Mutating a minibinder against a Myroides DUF4136 protein

The target is a DUF4136 domain-containing protein from Myroides, and the sequence used here may represent just one domain.

Target sequence: MKKIYICAALGLFFASCSTEEGTKESIQDVKTVNVVGQTNWKDIIDAINSSSVTSSYNTTDEIISGVENAAFANSDFKKLDMKDYVTPTVSEVEYLLNNNEATVLGQLNYSDATNYYLNQMLVVRGPWETNPATDKGVSARDKELLTFLTYTWGPDKDWEWDKKRRVAFVKGYEDSLARAIVLSLVLEKVEKK

Starting binder sequence: MKKLTLDEAIKKMKAIPEESPRIENAHRIFLQAAYDDPENADAYYNAFLGAIKQIKVLDAEEQ

Co-folded model of the target and the binder:
């Protein structure tokens, strides 16, 4: 019985052949979008999270600086798409904290086709009745986003993101992957203060 | 523009006929979201309208 995929599987992945600790991620084998391309994003996010110097006593400004310093010290992060990267502001973080997720998504500039999936991801994990991987209305770039977001539902507890963190990532991703990573980490650290 | 209350949002969502499996699923999703978070029912209704628009595109492509 081959679960899914050789050495593979995060985001509802049910087995990983590279795991030696018996973390049997017996994940539904074909129930998620293919996550191979998104494993690198997860590793980069984990590395930046680990190296960020922040505490619950930091102001939002200090958390932004701590995450950003760690991000730009990471060599894999520096290879990412940086188009339109702008340091998050306190106001942007407060906007994300204080506004409903569907309202925030409605104010972004994703296509109708992409928004169909983004709004569902606030409520359901999938599978969706229409798979974004085969949806002609969704750009290749947005397919990568939607695939990555499936990782954020667990079962790894460190990778069960809440709705506000996912929306922060989505808001940043409109500009660049680099901005998505930084904004989502900042948002999570501010929430957990 | 006046934001919808929960009762208004529920009534308007239910007025859209369940003509396809995708519309049935959208009802289930967005009605549940509105009941779970009634202070934001207007936002879920607007997301529901966007979903209906896109569902009509997807259903037409299959037929």
């Amino acid at each position: 019985m081959k679960k899914i995929y050789i050495c593979a599987a995060l985001g509802l992945f049910f087995a990983s052949c590279s795991t030696e600790e018996g973390t049997k991620e017996s994940i539904q084998d074909v129930k998620t979008v293919n996550v191979v391309g998104q494993t690198n994003w997860k590793d980069i996010i984990d590395a930046i999270n680990s190296s960020s110097v922040t505490s619950s006593y930091n102001t939002t400004d200090e958390i932004i600086s701590g995450v950003e310093n760690a991000a730009f010290a990471n060599s894999d992060f520096k290879k990412l798409d940086m188009k339109d990267y702008v340091t998050p502001t306190v106001s942007e973080v407060e906007y994300l904290l204080n506004n409903n997720e569907a309202t925030v998504l409605g104010q972004l500039n994703y296509s109708d086709a992409t928004n169909y999936y983004l709004n569902q991801m606030l409520v359901v994990r999938g599978p969706w009745e229409t798979n974004p991987a085969t949806d002609k209305g969704v750009s290749a770039r947005d397919k990568e986003l939607l695939t990555f977001l499936t990782y954020t539902w667990g079962p790894d507890k460190d990778w069960e993101w809440d709705k506000k963190r996912r929306v922060a990532f989505v808001k940043g991703y409109e500009d660049s992957l680099a901005r998505a990573i930084v904004l989502s980490l900042v948002l999570e650290k501010v929430e957990k203060k | 523009m006046k934001k919808l209350t929960l009762d208004e949002a529920i009534k308007k969502m239910k007025a859209i006929p369940e003509e396809s499996p995708r519309i049935e699923n959208a009802h289930r999703i967005f009605l549940q979201a509105a009941y779970d978070d009634p202070e934001n029912a207007d936002a879920y209704y607007n997301a529901f309208l966007g979903a209906i628009k896109q569902i009509k595109v997807l259903d037409a492509e299959e037929q």

The site is a mostly helical surface of the target. It combines the nonpolar A102, L105, A113 and V123 with aromatic Y116, polar N119 and Q120, and acidic D112, while loops contribute N100 and V124. The 63-residue binder meets it with helix 2, helix 3 and the loop between them. All mutations are in the binder, and residues numbered 100 or higher belong to the target.

The structures and binding effects described here are computational estimates that experiments would have to confirm. Each variant is made from, and compared with, the best design so far, called the reference. The starting binder is the first reference.

1. What does A47E do in helix 3, where alanine only grazes target N119? The mutation is predicted to be strongly deleterious. No reliable bound arrangement emerges, possibly because glutamate brings a charge into a partly nonpolar patch that cannot compensate for it.

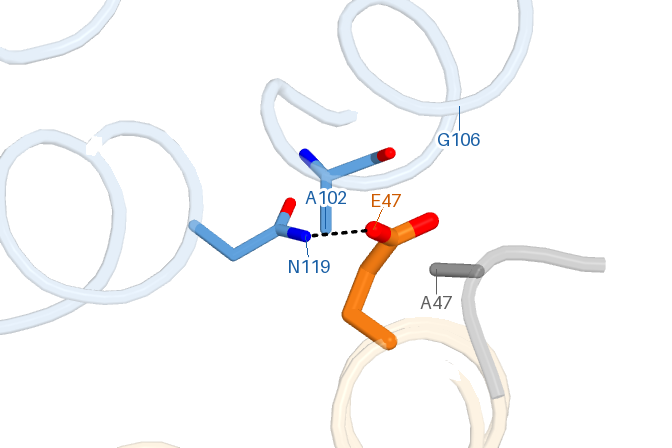
A47E is shown with target A102, G106 and N119, with the old side chain gray, the new one orange and target residues blue. These views use one predicted model apiece and draw its polar contacts as dashes; some don't hold up in repeat predictions, and the text doesn't count them.

2. How does A47L fare, replacing the same alanine and its faint contact with target N119? Predicted affinity increases greatly, and this variant becomes the reference. Leucine packs against target A102, L105 and N119, probably filling space that alanine leaves empty. Elsewhere, binder N25 gains a hydrogen bond to Q120, and binder R28 rests on P127 and hydrogen-bonds to its backbone.

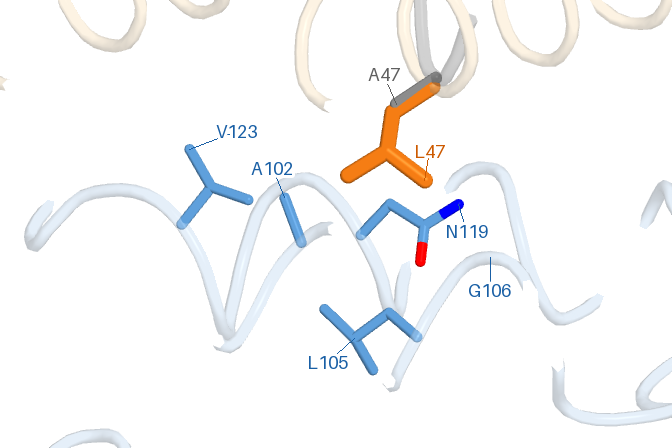
A47L appears with target A102, L105 and N119, with the old binder laid onto the new pose.

3. Binder I29, in helix 2, lies against target Q120 and V124. What follows from I29D? Predicted affinity decreases sharply, and the binder cannot be placed with confidence. Aspartate is shorter and charged, so it is likely a poor substitute for a hydrocarbon side chain beside valine.

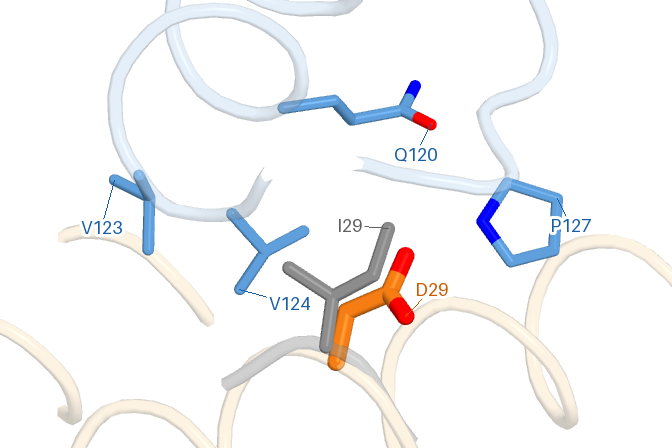
I29D is overlaid on the earlier design's pose, beside target Q120, V123 and V124.

4. Does L58I matter in helix 3, where leucine rests on target Y116? It is predicted to be highly deleterious, leaving no dependable model of the complex. The two side chains are the same size, but isoleucine branches closer to the backbone, which may suit both the helix and the tyrosine contact less well.

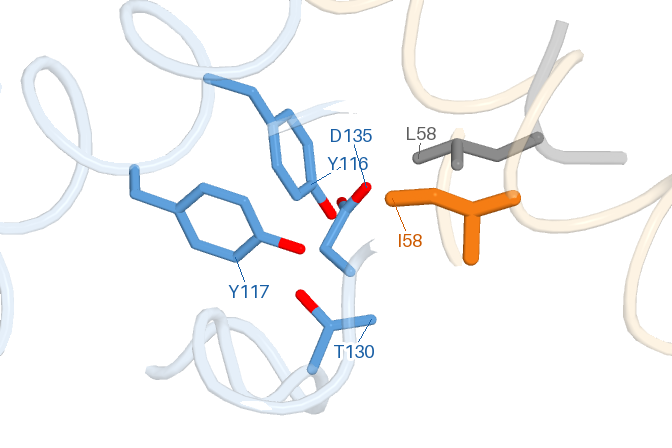
L58I is shown near target Y116, Y117, T130 and D135.

5. What happens with A43Y, at a helix 3 alanine that sits against target A102? A large decrease in affinity is predicted. The binder adopts a different pose, in which tyrosine merely brushes target N115 and N119. The ring probably cannot fit where the methyl group sits.

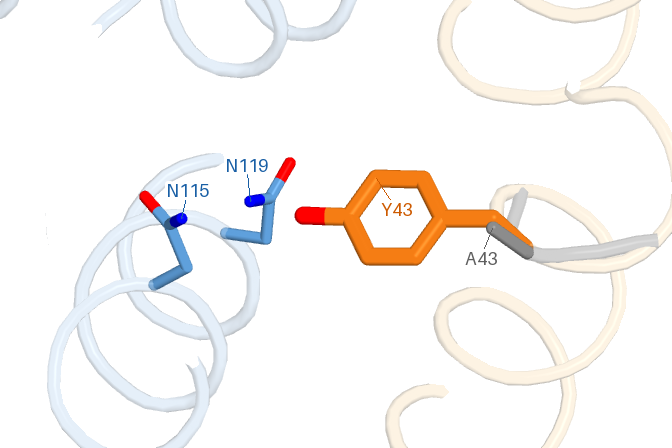
A43Y appears with target N115 and N119, with the old binder laid onto the new pose.

6. Binder L47 contacts target A102, L105 and N119. How does L47W compare? Predicted affinity decreases steeply. Tryptophan keeps those partners and reaches V123, as does binder A33. However, binder F30 loses V123, A43 loses A102, and Y44 loses its hydrogen bond to N100. The bulky ring seems to make room for itself at its neighbors' expense.

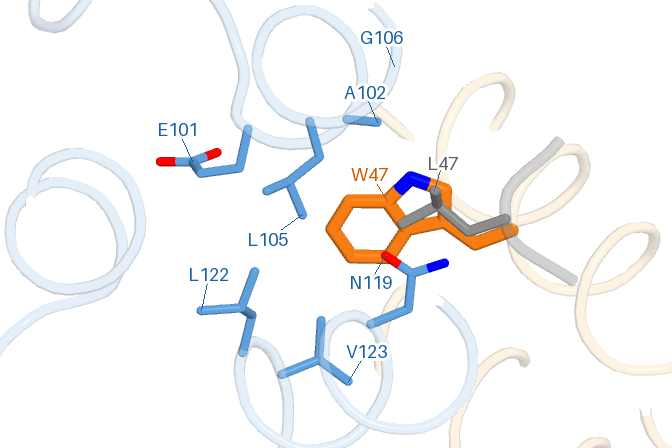
L47W is shown among target A102, L105, N119 and V123.

7. What is the effect of D37L, at a loop aspartate that hydrogen-bonds to target N100? The prediction is strongly deleterious, and no convincing pose is found. Leucine's side chain cannot form that bond, which suggests that this polar contact helps to position the loop.

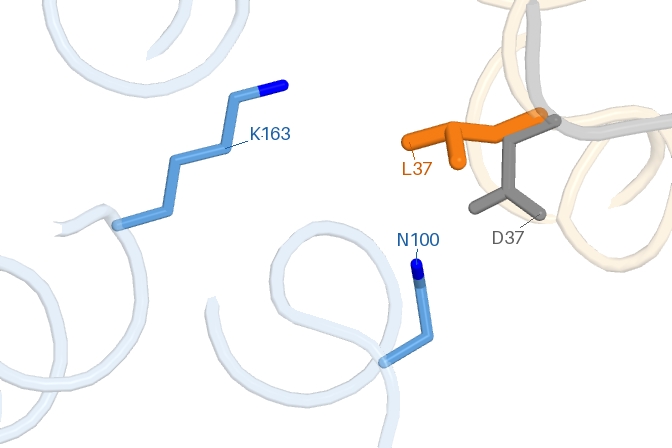
D37L is overlaid on the earlier design's pose, near target N100 and K163.

8. Binder A51, in helix 3, packs against target Y116. What does A51S bring? It is predicted to be beneficial and joins A47L in the reference. Serine touches Y116 and N119 only lightly, but binder I29 and A33 gain packing with V123, and A43 with T103. Binder N25 loses its bond to Q120, and R28 lets go of P127. The benefit may therefore come from a small resettling of the interface more than from serine's own contacts.

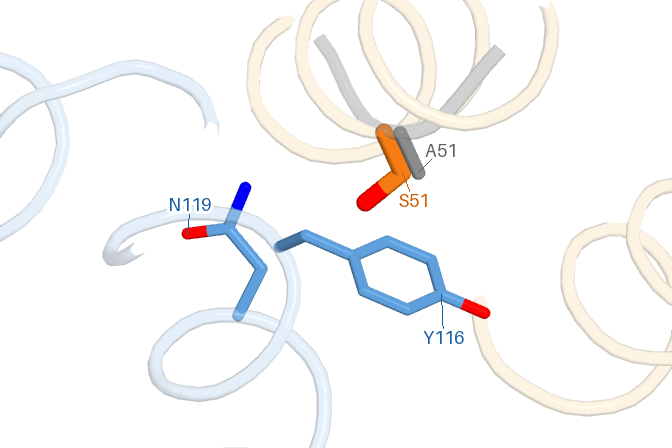
A51S is shown beside target Y116 and N119.

9. How does Q54Y affect helix 3, where glutamine lies across target D112, A113 and Y116? Predicted affinity decreases. Tyrosine retains these contacts and adds a hydrogen bond to D135, while binder N25 and R28 regain their bonds. Yet binder A33 loses V123, and the backbone of L47 loses a hydrogen bond to N119. Those lost interactions may be worth more than the added ones.

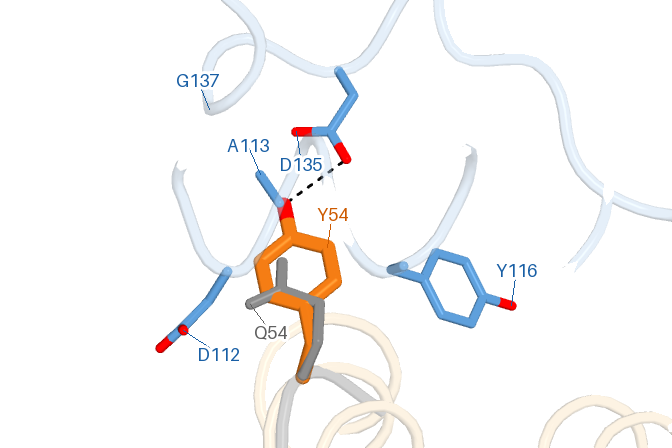
Q54Y is shown with target D112, A113, Y116 and D135.

10. Binder A43 now meets both A102 and T103 on the target. What comes of A43M? This mutation is predicted to be severely deleterious, with no well-defined binding mode. Flexible methionine fares poorly just as rigid tyrosine does, pointing to a shortage of room at this position.

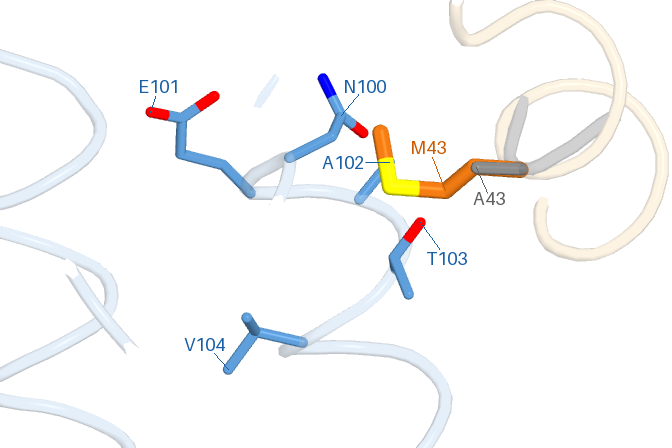
A43M is overlaid on the earlier design's pose, by target N100, A102 and T103.

11. Does K11E alter binding, given that this helix 1 lysine has no stable contact with the target? It is predicted to be neutral, so the reference keeps lysine. Glutamate makes no lasting contact either, and the charge reversal is probably too far from the interface to matter.

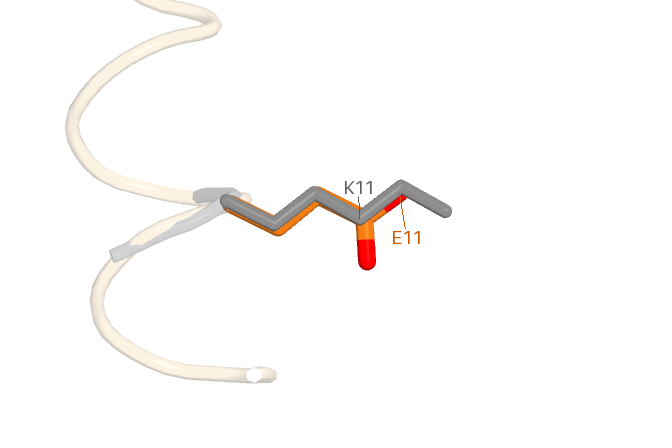
K11E is shown with no target residue close enough to draw.

12. Binder R28, in helix 2, has no steady target partner in the current reference. What does R28V do? Predicted affinity is essentially unchanged, and the mutation is not carried forward. Valine also lacks a partner, suggesting that this position contributes little in the present arrangement.

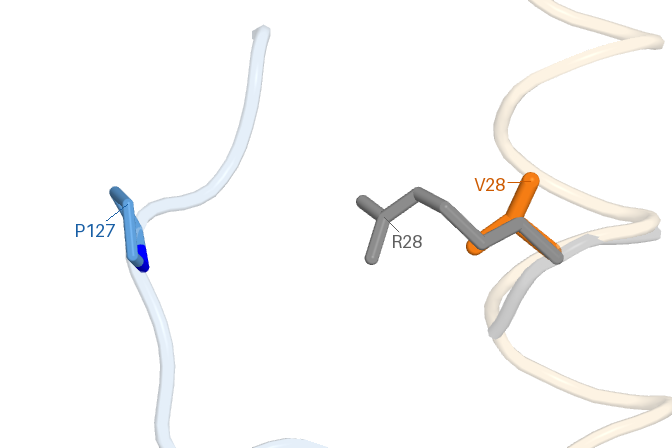
R28V is shown near target P127.

13. What results from Y44F, which removes the hydroxyl from a helix 3 ring lying against target A102 and V123? Predicted affinity decreases greatly. Phenylalanine keeps only V123, binder I29 loses Q120, A43 loses T103, and the L47 backbone bond to N119 disappears. The hydroxyl may help to seat the ring. It is unclear exactly how, since the hydrogen bond from Y44 to N100 in the starting design is not among this reference's contacts.

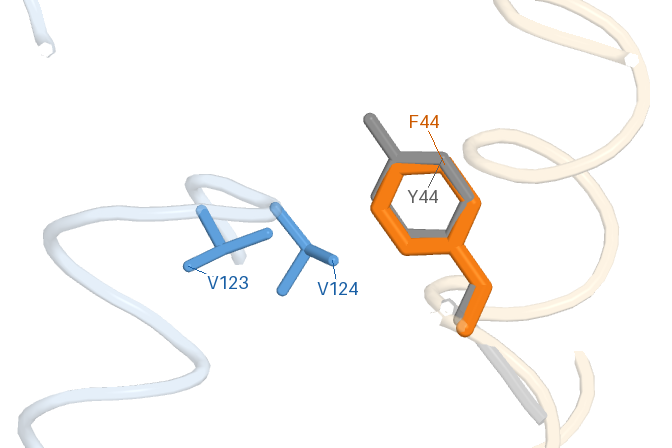
Y44F appears with target V123 and V124, with the old binder laid onto the new pose.

14. Binder N25, in helix 2, now leans on target E129. How does N25H fare? An increase in affinity is predicted, and the reference now carries N25H, A47L and A51S. Histidine only skims target Q120, so the contacts do not explain the gain.

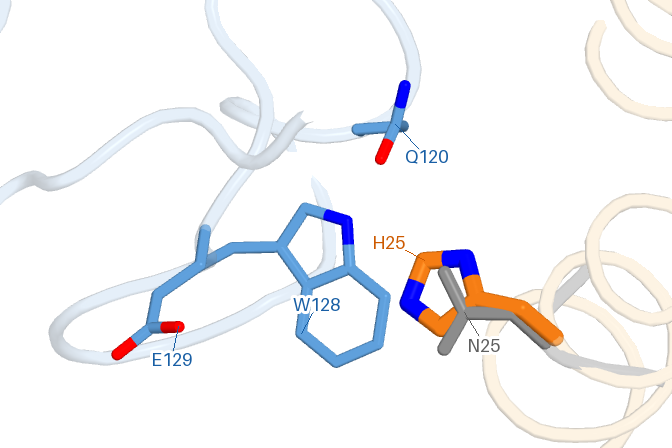
N25H is shown with target Q120, W128 and E129.

15. What does L47A do in this background, where leucine packs against target A102 and N119 and hydrogen-bonds to N119 through its backbone? The reversion is predicted to be deleterious. Alanine retains only packing with N119. Although binder S51 settles onto Y116, I29 loses Q120 and A43 loses T103. As in variant 2, leucine appears to fill this space better.

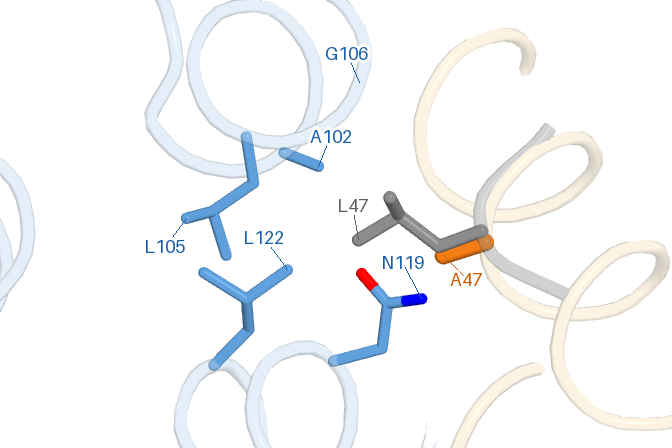
L47A is shown among target A102, L105, N119 and L122.

16. Binder H25 makes only glancing contact with target Q120. What is the effect of H25L? Predicted affinity decreases, even though leucine packs against target E129 and binder R22 gains a salt bridge to the same residue. A purely nonpolar side chain may be ill suited to these polar surroundings, but the contacts alone do not account for the loss.

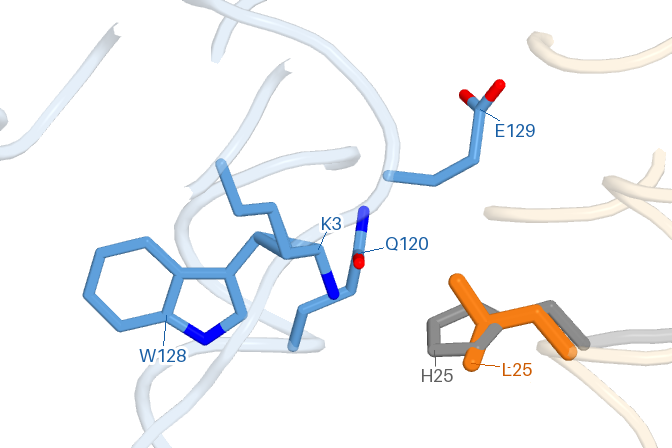
H25L is shown near target Q120, W128 and E129.

17. How does the binder respond to A33R, where a helix 2 alanine rests against target V123? The mutation is predicted to be strongly deleterious, and the variant has no trustworthy placement on the target. Long, charged arginine probably cannot be accommodated where the helix approaches valine so closely.

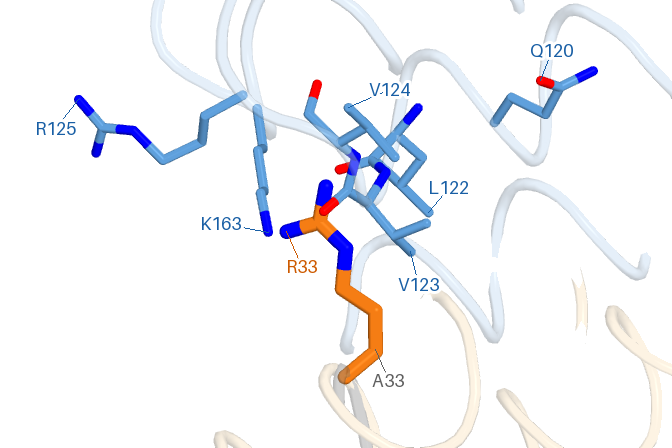
A33R is overlaid on the earlier design's pose, near target L122, V123, V124 and R125.

18. What about H25M, replacing the histidine that lightly touches target Q120? Predicted affinity decreases by a wide margin. Methionine makes only marginal contact with target Y116, Q120 and E129. Histidine thus outranks asparagine, leucine and methionine, perhaps because a polar ring suits this spot, though no specific contact establishes that.

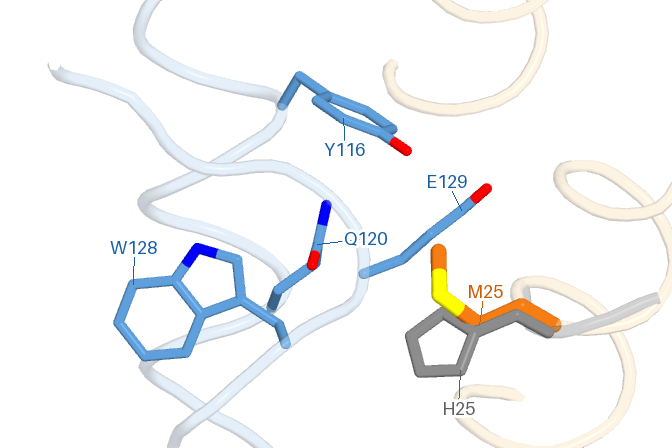
H25M is shown with target Y116, Q120, W128 and E129.

The best design of the series combines N25H, A47L and A51S. Its predicted affinity is far higher than that of the starting binder, and its interface is modelled with confidence.

Final binder sequence: MKKLTLDEAIKKMKAIPEESPRIEHAHRIFLQAAYDDPENADAYYNLFLGSIKQIKVLDAEEQ

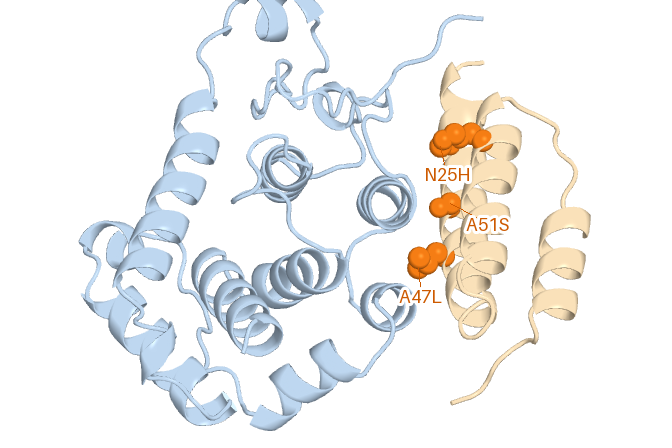
The whole final complex is shown with the target pale blue, the binder pale orange and the side chains that differ from the start as orange spheres.

Against this target, the predictions favor a closely fitted, largely nonpolar surface over A102, N119, V123 and V124. At binder position 47, leucine is preferred to smaller alanine, bulkier tryptophan or charged glutamate. Binder I29, F30 and Y44 surround target V123, with tyrosine preferred to phenylalanine at 44. Positions 33 and 43 appear to need something as small as alanine.

Around this center, binder Q54, I55 and L58 cover target Y116, and the predictions favor keeping glutamine at 54 and leucine at 58. Binder D37 supplies a hydrogen bond to target N100, while K53 forms a salt bridge with D112. The roles of F30, K53 and I55 rest on modelled contacts alone, since no variant changes them. Serine at 51 and histidine at 25 are favored despite their light contacts, and positions 11 and 28 tolerate the substitutions tried.

The predictions argue against acidic side chains at 29 or 47, large ones at 33 or 43, and nonpolar replacements at 25 or 37. They also caution against adding a contact at the cost of the central packing.